Nanobody substitutions against a PH domain-containing protein from Digenea

The target is a PH domain-containing protein from Digenea: MQKSIRANEHQLYYLVNKARENGLAKLSGNLWKRSLDTGKWQLRYFILYQNLLFYFDGERAERPSGVIFLESSYCEPNVNLKSGRDDKTGGQQGNYFTISYRKEGVRQYDLRADTEEECFMWVDAINGASMRLPHQCPLTT

The starting nanobody, numbered sequentially along its chain, is: QVQLVESGGGLVQPGRSLRLSCAASGYSLKYLNVAWYRQAPGKQRELVASIIHNGSANYADSVKGRFTISRDNGKNTVYLQMNSLKPEDTAVYYCNVPAFDYWGQGTQVTVSS

A model of the two together, with the target as the first chain:
């Protein structure tokens, strides 16, 4: 049990290094993320790589604070104004979105961009990444 | 509908320069990562350069110091400046938006005497 946990952590660290060094990240940038433990909004640096969404305490942090597995997820803008009223960091209507899963008991992620345009872009990219497309090659698409 | 259009390819002699453009329509590149790939006949497609939203760039070892990727968000365009071109740079060059797996049609670059 302990060895398999450490192996998985090293595998994730390896993938993070590949995403940063190879320039293969689908998308990267800062987003505000609501903490599950405290309910407070925290600024995190995100890297979307394949169907994984890594987040870090800052752009230069080498170790991720967490990883979101996007397989079978869905991402949608949060149009409910009530979700923004707990945010004391200055979020605006239209900037919030969630990552959810159809399977019950799986954690939901509440996120916010700085603008509505950026929010829609992240929603589109995350939904695209949640689908596995091994055949998407310039010669075949 | 999103379209990526590459331009600027052509036939040039070794040691010369070309500047490729990737113009996007239907979607803003402002927040997106953009990459240039190339594919020579009989070879697999390879990453040449990439640029993220804040302008930070990465390059394949084979082109470092010779190629420069840049972005102009006002024109919704990404550029690849290719200096000191060599015959091994001969390929079709493709612009790619990894977030959505968008690809252009490609532009041919041929480096030959």
């Amino acid at each position: 049990m302990q060895k398999s946990i450490r192996a998985n952590e090293h595998q994730l660290y390896y993938l993070v290094n590949k995403a940063r060094e190879n320039g293969l990240a689908k998308l990267s940038g800062n987003l505000w993320k609501r903490s599950l433990d405290t309910g407070k909004w925290q600024l995190r640096y995100f890297i979307l790589y394949q169907n994984l969404l890594f987040y870090f305490d800052g752009e230069r942090a080498e170790r991720p604070s967490g990883v979101i597995f996007l397989e079978s997820s869905y991402c949608e803008p949060n149009v409910n104004l009530k979700s923004g009223r707990d945010d004391k960091t200055g979020g605006q209507q239209g900037n919030y979105f969630t990552i959810s899963y159809r399977k019950e008991g799986v954690r939901q992620y509440d996120l916010r961009a700085d603008t509505e345009e950026e929010c829609f872009m992240w929603v589109d990219a995350i939904n695209g990444a949640s689908m596995r497309l091994p055949h998407q090659c310039p010669l075949t698409t | 509908q999103v379209q990526l259009v590459e331009s600027g390819g052509g036939l040039v002699q070794p040691g010369r320069s070309l500047r490729l453009s990737c113009a996007a329509s239907g979607y803003s590149l402002k927040y997106l990562n953009v990459a240039w790939y190339r594919q020579a006949p009989g070879k697999q497609r390879e990453l040449v350069a990439s640029i993220i939203h804040n302008g930070s760039a990465n390059y394949a070892d084979s082109v470092k110091g010779r190629f420069t990727i840049s972005r102009d968000n006002g024109k919704n365009t990404v550029y690849l400046q290719m200096n000191s071109l060599k015959p091994e740079d001969t390929a079709v060059y493709y612009c790619n938006v990894p977030a959505f797996d968008y690809w252009g049609q490609g532009t041919q670059v041929t480096v030959s005497s």

Every structure and every shift in binding described here is computed, and none has been checked by experiment.

1. We begin with Asn33→Asp in CDR1 and Ile52→Asn in CDR2, a pair predicted to destabilize the complex severely. In the parent, our starting design, Asn33 hydrogen-bonds to the backbone of target Ala25, while Ile52 has no steady contact. The variant cannot be placed reliably on the target. Aspartate lacks asparagine's hydrogen-bond donor, which may matter, but we cannot separate the two substitutions.

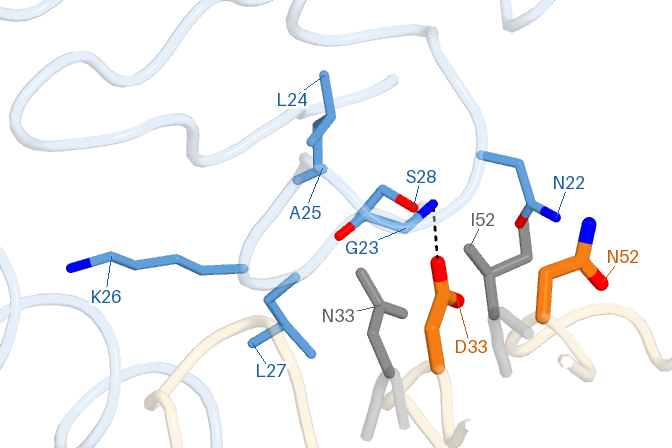
Asn33→Asp and Ile52→Asn near target Asn22 through Ser28, with old side chains gray, new ones orange and target residues blue. Only one of the repeated predictions is pictured each time, with dashes for its possible hydrogen bonds; only those that persist from model to model count as bonds in the text.

2. With Phe100→Arg in CDR3, we expect a far weaker binder. The parent's ring rests against Asp124 and Ala125 on a target helix, whereas the variant finds no convincing binding position. You might imagine arginine pairing with that aspartate, but the spot seems to prefer a flat, nonpolar surface to a flexible, charged chain.

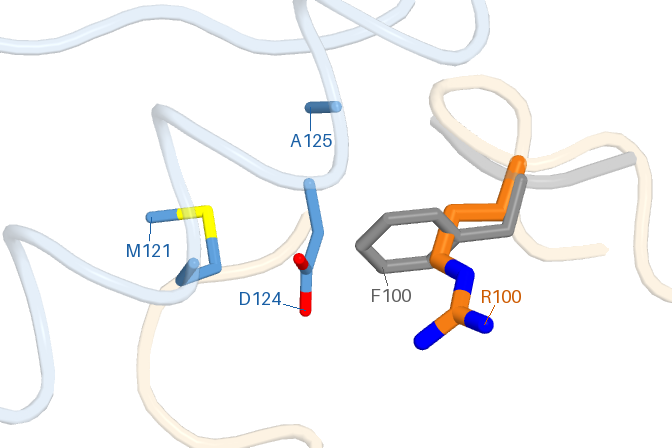
Phe100→Arg, overlaid on the parent's pose, beside target Met121, Asp124 and Ala125.

3. Now take Pro98→Leu, also in CDR3. This variant is predicted to bind much more tightly. Proline only grazes target Ala25 and Lys26, while leucine lies against Leu24 and Lys26, where a loop runs into a strand. Its longer nonpolar side chain probably seats the nanobody better, and new contacts do appear elsewhere: binder Asn33 hydrogen-bonds to target Ser28, framework Leu47 meets target Leu24, and binder Ser50 bonds to the backbone of target Asn22. This variant becomes the parent.

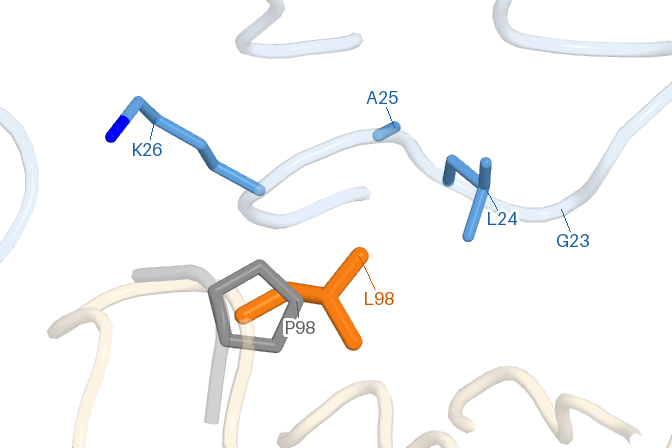
Pro98→Leu with target Gly23, Leu24, Ala25 and Lys26.

4. Ser50→His, in CDR2, makes the nanobody far less likely to bind, by the model. Serine supplies that hydrogen bond to the backbone of target Asn22; with histidine, no dependable arrangement of the complex emerges. A plausible reading is that a ring is too bulky so close to the target's loop, and we keep serine.

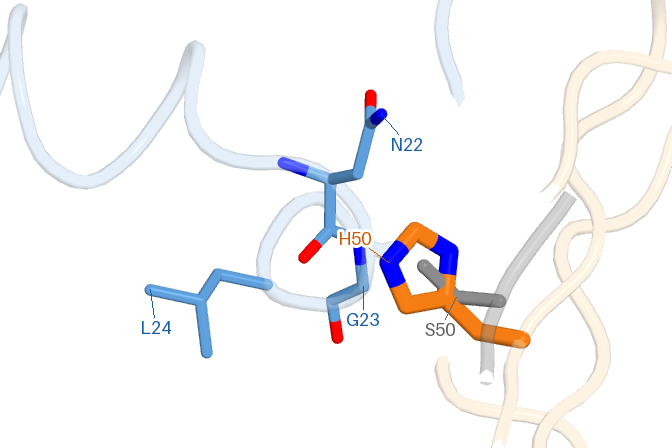
Ser50→His beside target Asn22, Gly23 and Leu24.

5. Next comes Phe100→Tyr, which is predicted to weaken binding sharply. Phenylalanine's contacts with target Asp124 and Ala125 give way to a complex whose geometry is uncertain. The only addition is a hydroxyl, so an aromatic ring alone is evidently not enough. Perhaps the polar tip has no room, or no suitable partner.

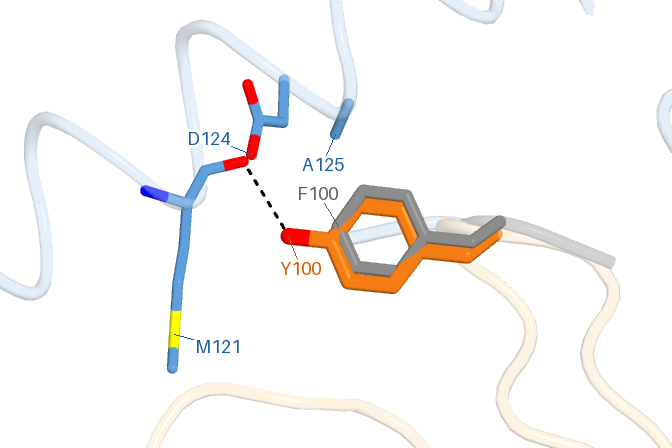
Phe100→Tyr with target Met121, Asp124 and Ala125.

6. Tyr31→Pro in CDR1 leaves predicted binding about where it was. Tyrosine hydrogen-bonds to target Thr115 and covers Glu117, Glu118 and Met121 on the helix; proline keeps only Met121. Around it, binder Tyr27 loses target Met121 and binder Ser50 loses its bond to target Asn22. Meanwhile binder Asn58 shifts from target Asn22 to Gly23, and binder Ala99 gains target Leu27. The contacts do not readily explain why so much loss costs so little. The parent stays.

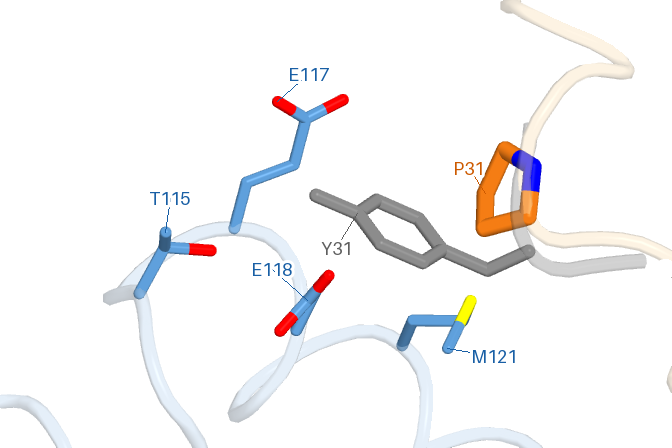
Tyr31→Pro near target Thr115, Glu117, Glu118 and Met121.

7. What about Ala99→Tyr in CDR3? It is expected to give a much weaker binder. In the parent, the backbone of Ala99 hydrogen-bonds to the backbone of target Lys26, on a strand, and the variant has no trustworthy docked structure. Such a bond holds the two chains close, probably leaving too little space for a large ring.

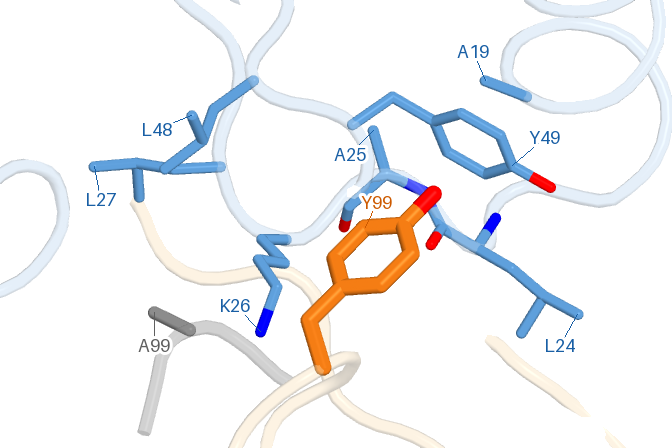
Ala99→Tyr, superimposed on the parent's pose, among target Ala19, Leu24 through Leu27, Leu48 and Tyr49.

8. Here we combine Ser28→Ala in the binder's CDR1 with Asn58→Tyr in CDR2, and the pair is predicted to stabilize the complex. The serine just brushes target Glu117, and alanine brushes both Glu117 and Met121. Tyrosine sits against target Asn22, as asparagine did. Its ring may offer that loop a broader surface, but the contacts change little and neither substitution can claim the gain alone. Both go into the new parent.

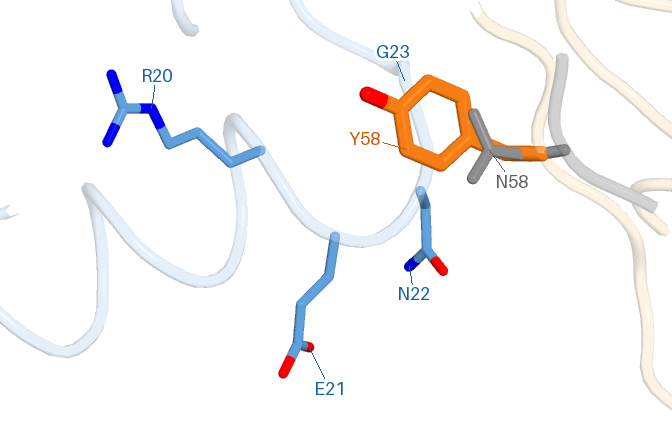
Asn58→Tyr with target Arg20, Glu21, Asn22 and Gly23.

9. Tyr31→Trp together with Tyr58→Phe is about as likely to bind as the parent, by the model. Tryptophan retains target Glu118 and Met121 but gives up Glu117 and the hydrogen bond to Thr115. Phenylalanine spreads from target Asn22 onto Glu21 and Gly23, and binder Asn33 picks up target Lys26. Gains may offset losses, or both positions may simply be tolerant. We keep the two tyrosines.

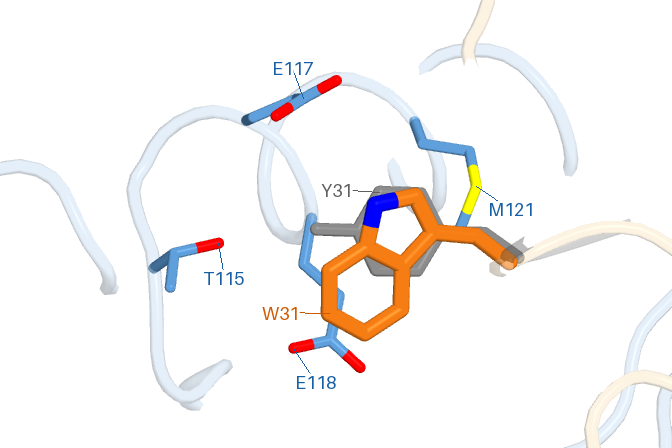
Tyr31→Trp beside target Thr115, Glu117, Glu118 and Met121.

10. For His53→Asn in CDR2, the model expects neither a stronger nor a weaker binder. Histidine hydrogen-bonds to target Tyr45 and the backbone of target Ser28, and lies against Ser28 and Gly29. Asparagine preserves only the backbone bond, while binder Phe100 gains target Met121. That suggests a smaller polar residue can do the essential job at this strand. With no advantage to the swap, histidine remains.

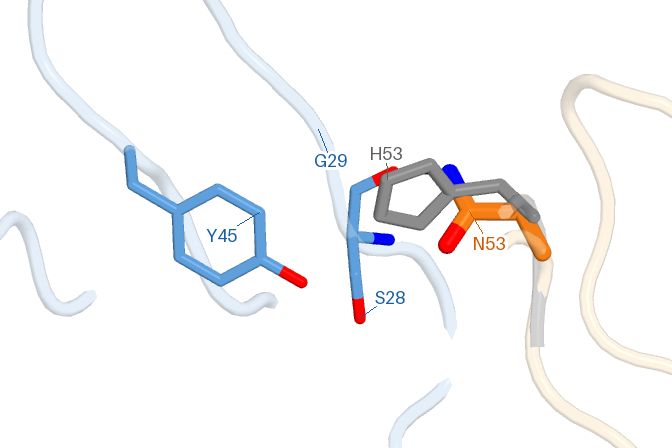
His53→Asn with target Ser28, Gly29 and Tyr45.

11. Leu32→Phe, in CDR1, is predicted to bind far more weakly. Leucine makes only slight contact with target Leu27, whereas phenylalanine presses against both Leu27 and Met121. That sounds like good hydrophobic packing, so the contacts alone do not account for the result. The rigid ring may crowd the space between the target's strand and helix.

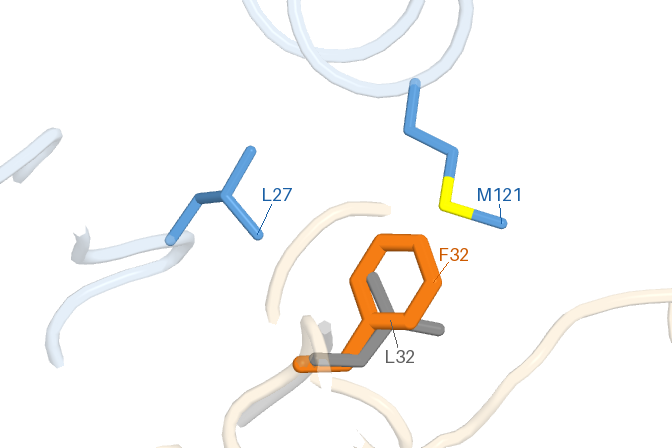
Leu32→Phe with target Leu27 and Met121.

12. We return to CDR3 with Ala99→Ile, which strongly destabilizes the predicted complex. The backbone bond to target Lys26 survives, and isoleucine adds contacts with target Lys26, Leu27, Leu48 and Ala125. But look at what goes: binder Leu47 leaves target Leu24, binder His53 loses its bond to target Tyr45, and binder Phe100 leaves target Asp124. The branched side chain appears to act as a wedge, making room for itself at the expense of the wider interface.

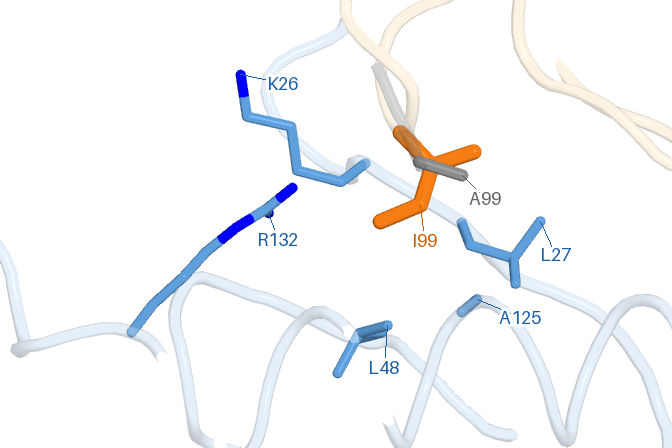
Ala99→Ile among target Lys26, Leu27, Leu48, Ala125 and Arg132.

13. Phe100→Ile with Asp101→Pro, both in CDR3, is expected to be a weaker binder. Isoleucine holds on to target Asp124 but not Ala125, and neither residue at binder position 101 touches the target steadily. The backbone of binder Ala28 gains a hydrogen bond to target Glu117, while binder Tyr31 loses contact with that glutamate. Reduced coverage of the helix could be responsible, though proline may also reshape the loop.

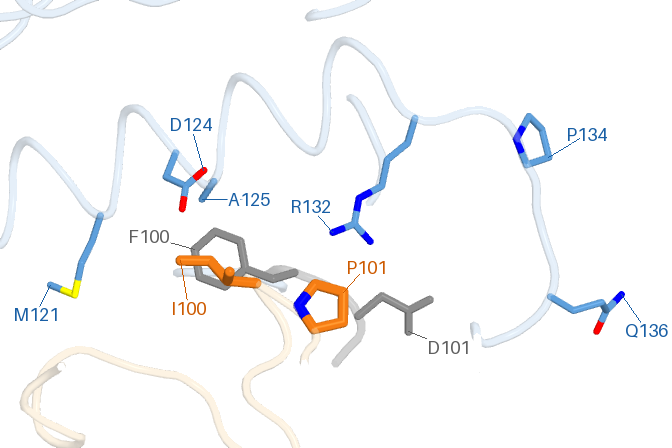
Phe100→Ile and Asp101→Pro near target Met121, Asp124, Ala125, Arg132, Pro134 and Gln136.

14. Pair Ser50→Asn with Ala99→Leu, and the nanobody is much less likely to bind, by the model. Serine in this parent hydrogen-bonds to the backbone of target Gly23; asparagine reaches the backbones of both Asn22 and Gly23. Leucine keeps the main-chain bond to target Lys26 and adds packing against Lys26, Leu27 and Ala125, but binder Phe100 loses both target Asp124 and Ala125. This echoes the isoleucine at position 99 and suggests crowding again, although Asn50 may contribute.

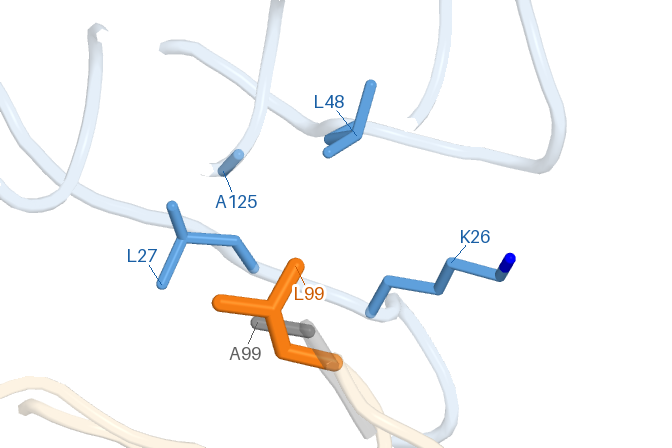
Ala99→Leu with target Lys26, Leu27, Leu48 and Ala125.

15. Val34→Met, in CDR1, is predicted to bind more tightly. Neither side chain makes steady contact with the target, so the effect is presumably indirect, perhaps through packing inside the nanobody that adjusts its loops. The backbone of binder Ala28 gains a hydrogen bond to target Glu117, binder Asn33 meets target Lys26, and binder Phe100 reaches target Met121, while binder His53 lets go of target Gly29. We carry methionine forward.

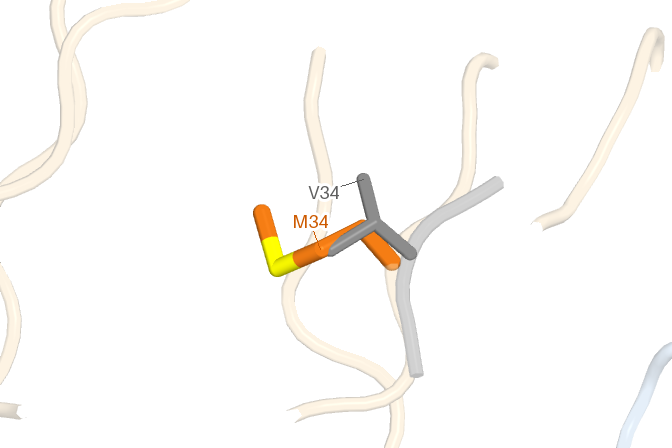
Val34→Met, with no target residue near enough to be drawn.

That makes variant 15 the best design overall. It carries Ser28→Ala, Val34→Met, Asn58→Tyr and Pro98→Leu, its interface is modelled with confidence, and it is expected to be a much stronger binder than the starting nanobody.

Its sequence is: QVQLVESGGGLVQPGRSLRLSCAASGYALKYLNMAWYRQAPGKQRELVASIIHNGSAYYADSVKGRFTISRDNGKNTVYLQMNSLKPEDTAVYYCNVLAFDYWGQGTQVTVSS

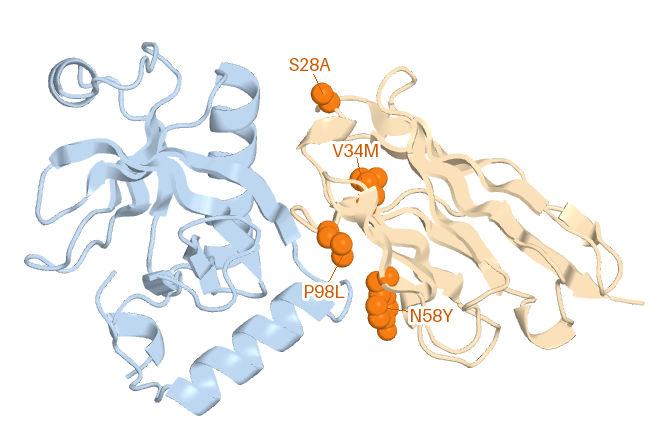
The whole final complex, with the target pale blue, the binder pale orange and the side chains that differ from the start as orange spheres.

So what does this target want? Along its loop and strand from Asn22 to Ser28, the predictions favor close backbone contact with nonpolar packing alongside. That means a small alanine at binder position 99, bonded to the main chain of target Lys26, with leucine next door at 98. Binder Asn33 and Ser50 provide compact hydrogen-bonding groups for the target's backbone, and binder Leu47 and Tyr58 cover the loop. Nearby, binder His53 bonds to target Ser28 and Tyr45, and binder Asn54 to target Glu59.

On the helix, the predictions favor phenylalanine at binder position 100, against target Met121, Asp124 and Ala125. Binder Tyr27, Tyr31 and Leu32 also gather around Met121, with Met34 apparently helping from behind the interface. Binder positions 31 and 53 tolerate the changes tried, as does a swap between tyrosine and phenylalanine at 58, tested only in a pair.

The things to avoid, by these predictions, are bulky side chains at binder position 99, a ring at 32 or 50, and arginine or tyrosine at 100. Above all, be wary of added contacts that displace existing ones, because against this target a residue that touches more often belongs to a weaker predicted binder.